A minibinder against an actinomycete starvation-inducible DNA-binding protein

A glutamine near the start of a proline-rich loop is the landmark of this site on the starvation-inducible DNA-binding protein from Actinomycetes. The loop presents nonpolar rings and backbone groups free to form hydrogen bonds, while the helices beside it mix leucines and glycines with charged side chains.

Target sequence: MTTSTSTSTPTPTPVHTSAPTIEGTLPEASRRTVGDALQGALVDLIDLSLLAKQAHWTVVGPRFRSVHLQLDEMVDTARTYADTVAERASAIGVAPDGRATTVGKLTQLPQPPSGWLADGDVVALLVEALGGVILRMRERIDATDAPDPVSQDLLIALTAELEKQRWMFQAENH

Starting binder, 64 residues: GDDEEDEEAEQRLRREYQRFYKRFGPRMSDEELKQFIERYERARETLRRYGRKRRARRARRRRR

Predicted complex (target, then binder):
């Protein structure tokens, strides 16, 4: 019995080859959805740390000491959770990509001008940047609810900390 | 739906960049302004790419 199929051009044989992989426990579609959320979070956290550290070096003004120190706490927070989300991506079999060119290409954070920044402008910068990152984190919390509550839990915890940091910066301008 | 989500996300990005420009734009050099505009355009493309990925994943799920 000949089975006739009107399907398209045959798919070429793959040249090869499975690169080495880490197997996770999630279905493939869930892994992709969660991996995209974790990768987006990683990009945001890395660039947030760079923005905060740059401002830490260049802030001037009557609130210098408190803003200078709060910025370094922001850097520590961003770096801690960048590691958390990157390692979660690895654990579910998604290679995270935190390379400088990747972050520069994909970041949605605006970059402040070079040079000295007044303390009030730095506070406004951080409040706006955190607001954008928090909004995207809450979207990722929603996106990970069904496919991976374990990753969602990590995103919930880091989002609460980012909201705390945003309040602390916002209080500096009162 | 998907089109409304994409439009809202793009409007939020534009408003964020507009507020940033209002605050920092007057002190930007010509080169910094060029870099700012380029960064905004890159961020828009990234946002549209994520929207395309989401729609493609939803389409594959519907075929199952």
């Amino acid at each position: 019995m000949t089975t006739s199929t009107s399907t398209s051009t045959p798919t070429p044989t793959p040249v090869h080859t499975s690169a080495p992989t880490i197997e996770g426990t999630l279905p493939e579609a869930s892994r992709r959805t969660v991996g995209d959320a974790l990768q987006g979070a990683l990009v945001d956290l890395i660039d947030l740390s760079l923005l905060a550290k740059q401002a830490h070096w260049t802030v001037v003004g009557p609130r210098f000491r408190s803003v200078h120190l709060q910025l370094d706490e922001m850097v520590d927070t961003a770096r801690t959770y960048a590691d958390t989300v990157a390692e979660r991506a690895s654990a579910i079999g998604v290679a995270p990509d935190g390379r400088a060119t990747t972050v520069g290409k994909l970041t949605q954070l605006p970059q402040p001008p070079s040079g000295w920044l007044a303390d009030g402008d730095v506070v406004a910068l951080l409040v706006e940047a955190l607001g954008g990152v928090i909004l995207r984190m809450r979207e990722r919390i929603d996106a990970t609810d069904a496919p991976d509550p374990v990753s969602q839990d990590l995103l919930i915890a880091l989002t609460a900390e980012l909201e705390k940091q945003r309040w602390m910066f916002q209080a500096e301008n009162h | 739906g998907d089109d409304e989500e994409d439009e809202e996300a793009e409007q939020r990005l534009r408003r964020e960049y507009q507020r940033f420009y209002k605050r920092f734009g007057p002190r930007m050099s010509d080169e910094e302004l060029k870099q700012f505009i380029e960064r905004y355009e890159r961020a828009r493309e990234t946002l549209r790419r994520y929207g395309r990925k989401r729609r493609a994943r939803r389409a594959r799920r519907r075929r199952r």

The binder meets the target with two helices. On helix 1, Phe20 and Phe24 cover a patch formed by the target's Pro110, Pro113 and Leu125, and Tyr17 hydrogen-bonds to the backbone of the landmark glutamine, Gln108. Binder Arg19 and Arg23 form salt bridges with target Glu128 and Asp121, respectively. From helix 2, Glu32 and Arg39 hydrogen-bond to the loop's backbone, and Ala43 rests against target Gln108.

Each design below is made from the working design, meaning the best one up to that point, and is compared with it. Every gain, loss or lack of change, like every structure described, is estimated by computation and has not been measured.

Thr46→Tyr ranks worse than the starting binder. The threonine, on binder helix 2, has no lasting contact with the target at this stage, and with tyrosine in its place the binder cannot be positioned reliably. A large aromatic ring may be hard to fit beside the beginning of the target's loop, though no lost contact accounts for the result. Thr46 stays.

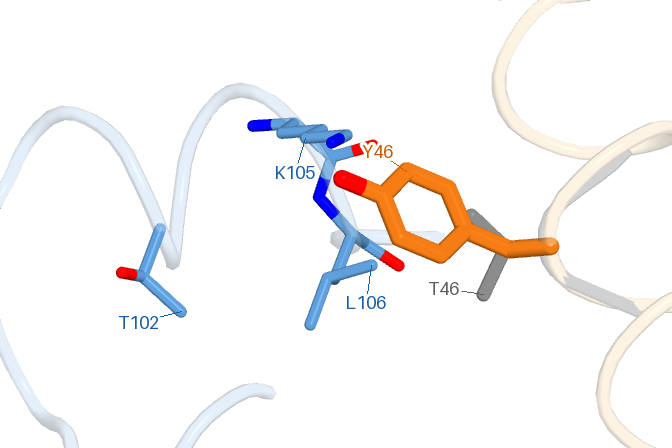
Thr46→Tyr is shown near target Thr102, Lys105 and Leu106, with the old side chain in gray, the new one in orange and the target's residues in blue. The close-ups each come from a single predicted structure, whose polar contacts are dashed; the text goes by what most predictions agree on, which may be fewer bonds.

Glu16→Asp is computed to be unfavorable. Glu16, on binder helix 1, only grazes the target's Glu128 and Gly132, and the aspartate version has no dependable placement. The swap keeps a negative charge near an acidic target residue while shortening the side chain to one less suited to a helix, either of which could count against it. The starting binder remains the working design.

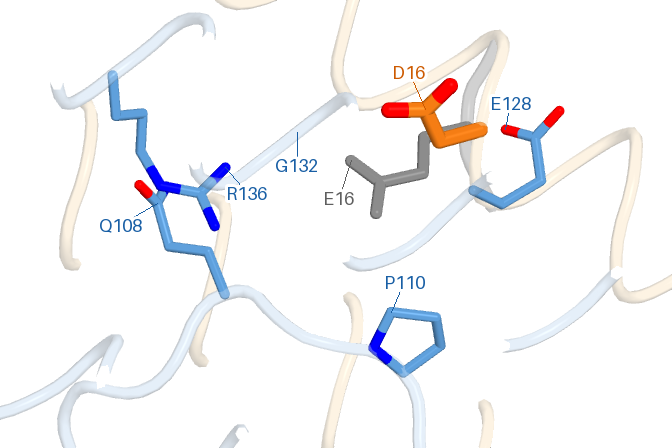
Glu16→Asp is shown with target Gln108, Pro110, Glu128, Gly132 and Arg136.

With Arg23→Glu, the design is expected to be a much weaker binder. The arginine on helix 1 pairs with target Asp121 and lies against Ala124. How the glutamate version would sit is uncertain, but the likely cause is simple: reversing the charge removes a salt bridge and sets one carboxylate opposite another. The swap is dropped.

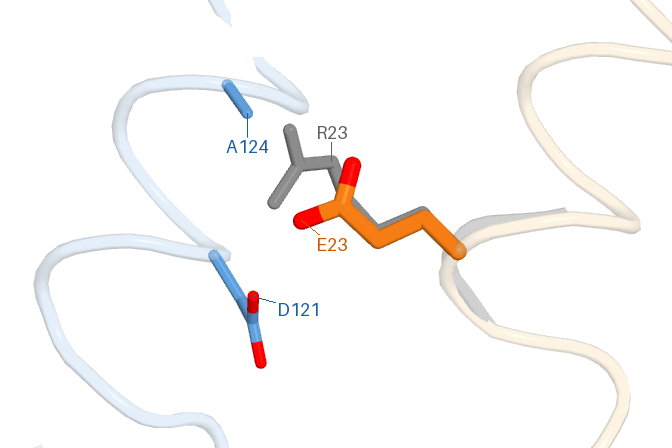
Arg23→Glu is shown with target Asp121 and Ala124.

Ala9→Ile is predicted to be beneficial. Alanine at this early position in helix 1 makes no consistent contact, whereas isoleucine reaches the target's Leu135. The larger, branched hydrocarbon probably helps by shielding some of that leucine from water and extending the interface along the target helix. The Ile9 variant becomes the working design.

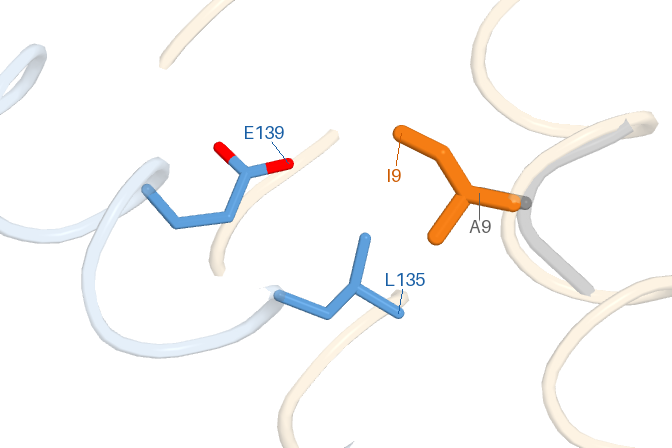
Ala9→Ile is shown with target Leu135 and Glu139.

Arg42→Tyr ranks far worse than the new working design. From binder helix 2, Arg42 hydrogen-bonds to the backbone of target Lys105 and Thr107 and lies along Leu106 and Gln108. The tyrosine variant yields no trustworthy arrangement of the complex. Arginine's flexible stem and broad guanidinium group suit a run of backbone carbonyls, and a rigid ring with a lone hydroxyl presumably cannot do the same job. Arg42 is retained.

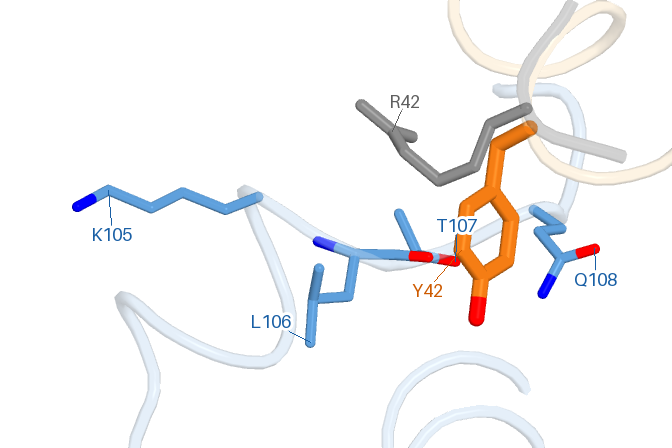
Arg42→Tyr is shown with target Lys105, Leu106, Thr107 and Gln108.

Arg12→Lys is predicted to be neutral. Both side chains, projecting from helix 1, only brush target Leu135. Each is long and positively charged, and nothing in so light a contact appears to need arginine's particular head group. The working design keeps Arg12.

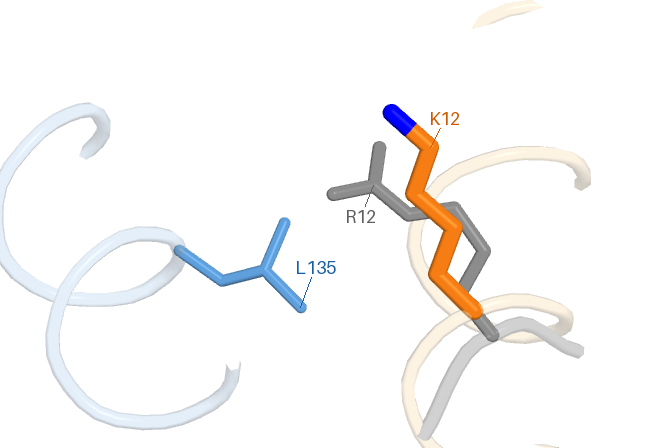
Arg12→Lys is shown with target Leu135.

Ala43→Ser is computed to be strongly favorable. On helix 2, serine keeps alanine's contact with target Gln108 and adds a hydrogen bond to target Arg136. The hydroxyl seems to give that arginine a polar partner at very little cost in space.

Contacts also shift elsewhere. Binder Leu13 now meets target Leu135, binder Glu16 forms a salt bridge with target Arg166, and target Glu128 pairs with binder Arg23 in place of Arg19. Binder Arg39 loses its contact with target Gln111, and binder Tyr50 its hydrogen bond to target Arg140. The gain may therefore reflect a resettling of both helices as well as the new bond. Ser43 is carried forward alongside Ile9.

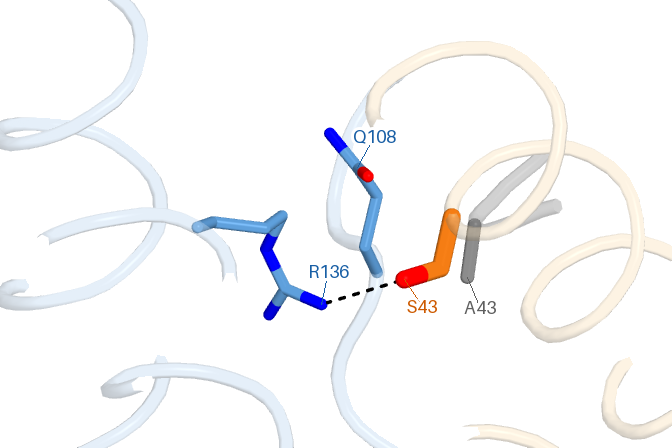
Ala43→Ser is shown with target Gln108 and Arg136.

Arg12→Gln leaves the ranking essentially unchanged. In the working design, binder Arg12 now lies against target Leu135, and glutamine does the same. Together with the lysine result, this suggests that the contact comes from the side chain's methylene groups and that the charge at the tip matters little. The swap is not adopted.

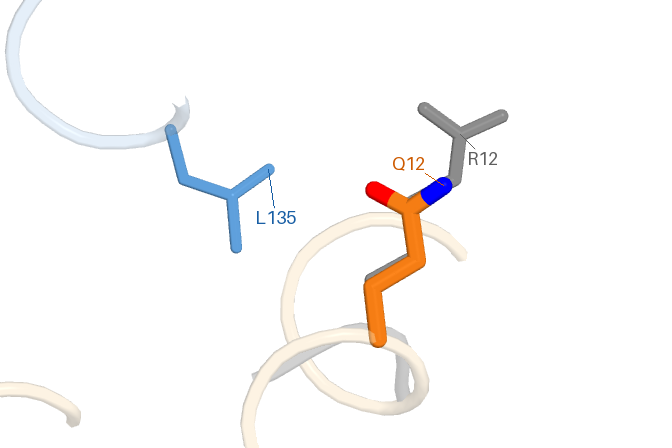
Arg12→Gln is shown with target Leu135.

The design carrying Glu16→Leu is expected to be a stronger binder. This helix 1 position gives up its salt bridge with target Arg166, and the leucine settles against target Glu128 and Gly131. Nearby, binder Arg19 takes back the pairing with Glu128 from Arg23. Binder Arg27 trades a hydrogen bond to the backbone of target Trp116 for a salt bridge with Asp121, and binder Glu32 comes against target Pro113.

Glycine leaves a shallow hollow on a helix surface, which a nonpolar side chain can cover. Leucine also favors a helix and removes a negative charge from beside target Glu128. This reading fits the earlier loss with aspartate, which offers none of these advantages. Leu16 joins Ile9 and Ser43 in the working design.

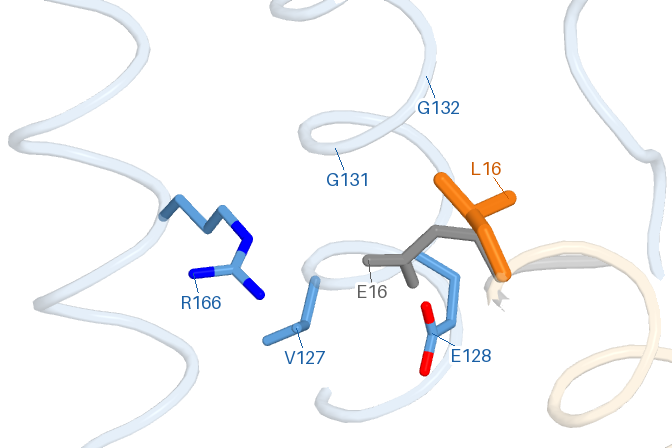
Glu16→Leu is shown with target Val127, Glu128, Gly131, Gly132 and Arg166.

Gln11→Arg is computed to make no real difference. Neither residue at this helix 1 position holds a contact with the target. Farther along, binder Arg27 returns from target Asp121 to the backbone of Trp116, which suggests that its alternative arrangements are of similar value. Gln11 stays.

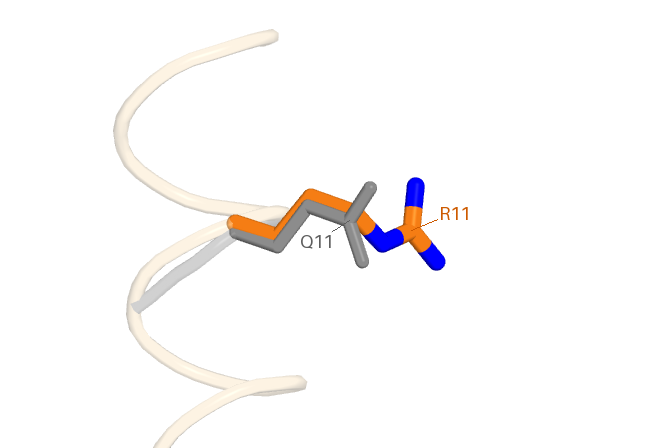
Gln11→Arg is shown with no target residue close enough to be drawn.

Glu10→Leu is predicted to be severely deleterious. Glu10, also on helix 1, has no regular partner on the target, yet the leucine variant cannot be placed with any certainty. The interface contacts do not explain this. The glutamate might support the binder's own structure, or an exposed leucine might encourage competing arrangements, but both ideas are conjecture. The working design keeps Glu10.

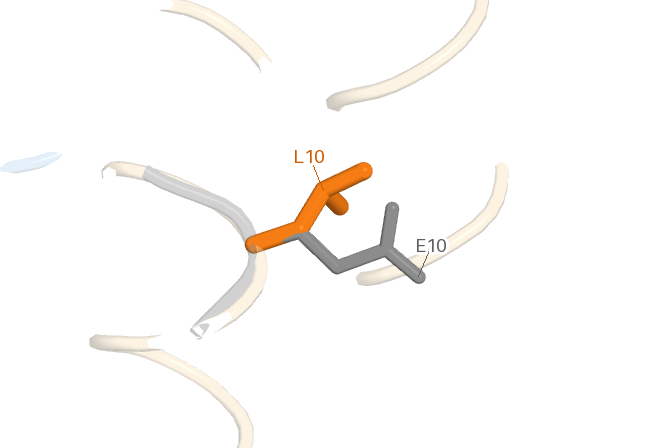
Glu10→Leu is shown without target residues, as none is near enough to draw.

Met28→Leu ranks about level with the working design. In the loop joining the binder's helices, methionine skims target Gln111, while leucine sits against Pro113. At the same time, binder Phe20 loses touch with target Pro112, and binder Glu32 with Pro113. The new contact plausibly just offsets those given up, and Met28 is retained.

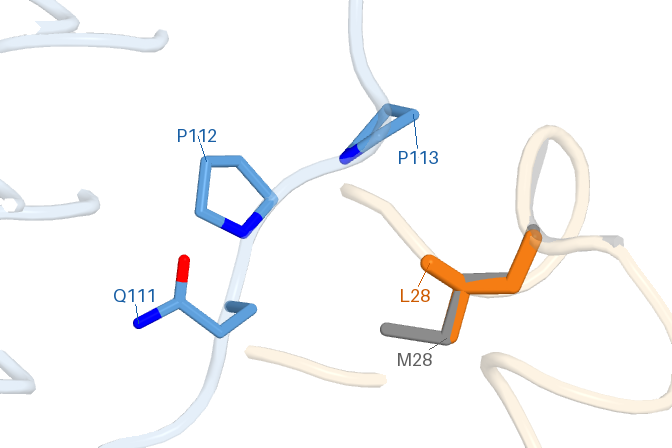
Met28→Leu is shown with target Gln111, Pro112 and Pro113.

Leu47→Tyr is computed to be highly unfavorable. Leucine on helix 2 rests against target Arg136. Tyrosine keeps that contact, reaches Leu135 and hydrogen-bonds to the backbone of Arg136. Binder Ser43 also gains a hydrogen bond to target Gln108, and binder Tyr50 a contact with Arg136. On helix 1, however, Arg12 and Leu13 both come away from target Leu135, and Arg27 exchanges its salt bridge with target Asp121 for the bond to the Trp116 backbone.

One interpretation is that the larger ring displaces helix 1 from Leu135 and brings a polar hydroxyl to a spot better covered by hydrocarbon. A swap can add contacts at its own position and still leave the whole interface ranking lower. Leu47 stays.

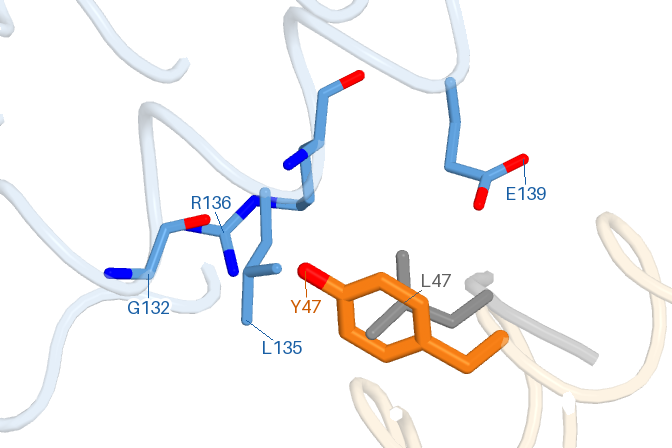
Leu47→Tyr is shown with target Gly132, Leu135, Arg136 and Glu139.

Arg39→Ile gives a design expected to be a far weaker binder. In the working design, this helix 2 arginine stretches along target Thr107 and Gln108 and hydrogen-bonds to the backbone of Leu109. No reliable binding geometry emerges for the variant. Isoleucine is shorter and its side chain has no hydrogen-bond donor, so it probably forfeits this hold on the loop. The swap is discarded.

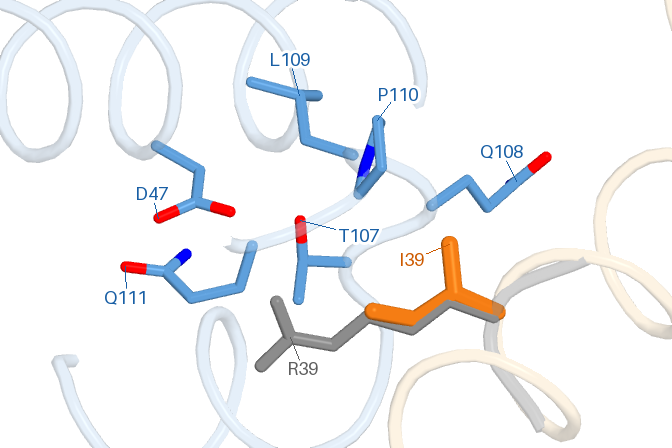
Arg39→Ile is shown with target Asp47, Thr107, Gln108, Leu109, Pro110 and Gln111.

For Ile37→Arg, the predicted effect is neutral. Neither side chain at this helix 2 position engages the target in any sustained way. Tolerance of so large a change in chemistry suggests that the position has access to solvent. The working design is unchanged.

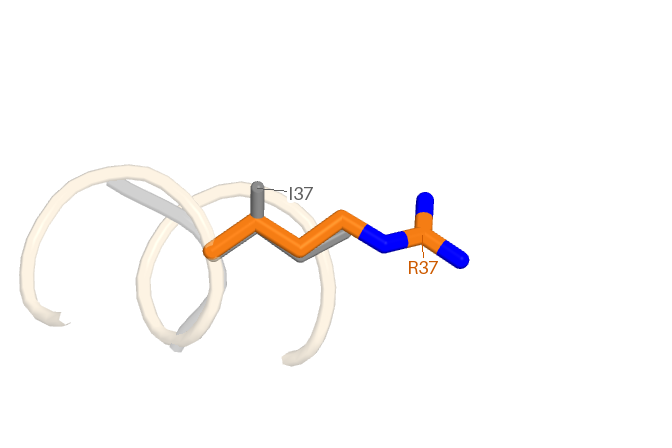
Ile37→Arg is shown with no target residue near enough to include.

Glu38→Ala ranks about the same as the working design. The glutamate on helix 2 has no persistent target contact, and neither does alanine, which is well suited to a helix. The charge appears dispensable here, but removing it brings no gain, so Glu38 is kept.

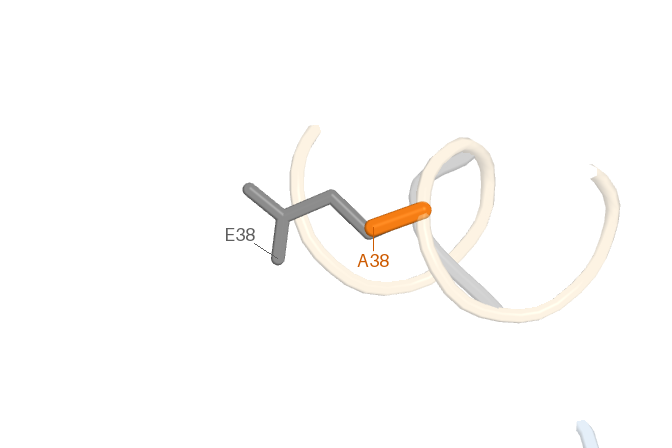
Glu38→Ala is shown with no target residue within drawing range.

The best design overall is Ala9→Ile + Glu16→Leu + Ala43→Ser. It ranks far better than the starting binder, and its interface is predicted with confidence.

Final sequence: GDDEEDEEIEQRLRRLYQRFYKRFGPRMSDEELKQFIERYERSRETLRRYGRKRRARRARRRRR

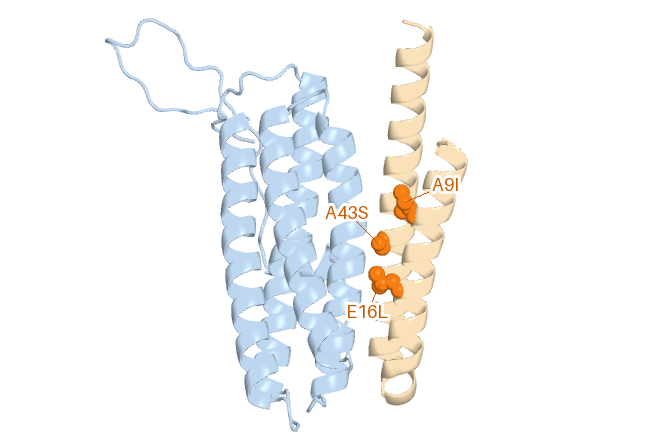
The whole final complex is shown with the target in pale blue, the binder in pale orange and the side chains from Ala9→Ile + Glu16→Leu + Ala43→Ser as orange spheres.

The predictions favor a binder that covers the target's loop with aromatic rings and hydrogen-bonds to its backbone. Binder Tyr17, Phe20, Phe24 and Phe36 lie over the patch of target Pro110, Pro112, Pro113 and Leu125, although no swap tests them. Binder positions 39 and 42 are best served, among the residues tried, by arginine, which has the reach and the donors to engage the backbone between target Lys105 and Leu109. Beside them, a small polar serine at 43 fits against target Gln108 and bonds to Arg136, with binder Thr46 and Leu47 also lying against that arginine.

Along the target helix from Glu128 to Leu135, the predictions favor aliphatic side chains, with leucine at binder position 16 and isoleucine at 9. Ile9 meets Leu135 when first introduced, though in the final model that contact falls to binder Arg12 and Leu13. The target's acidic residues are met by positive charges. The evidence is clearest for binder Arg23 opposite Asp121, while the pairings of binder Arg19, Arg27, Arg54 and Arg57 with target Glu128, Asp121, Glu139 and Asp142, respectively, rest on the modelled structure alone.

The computed results argue against acidic side chains at binder positions 16 and 23, tyrosine at 42, 46 or 47, and isoleucine at 39. Positions 11, 12, 28, 37 and 38 accept the swaps tried without predicted benefit. A lack of target contact does not guarantee such freedom, however: at position 10 the predictions strongly prefer glutamate to leucine.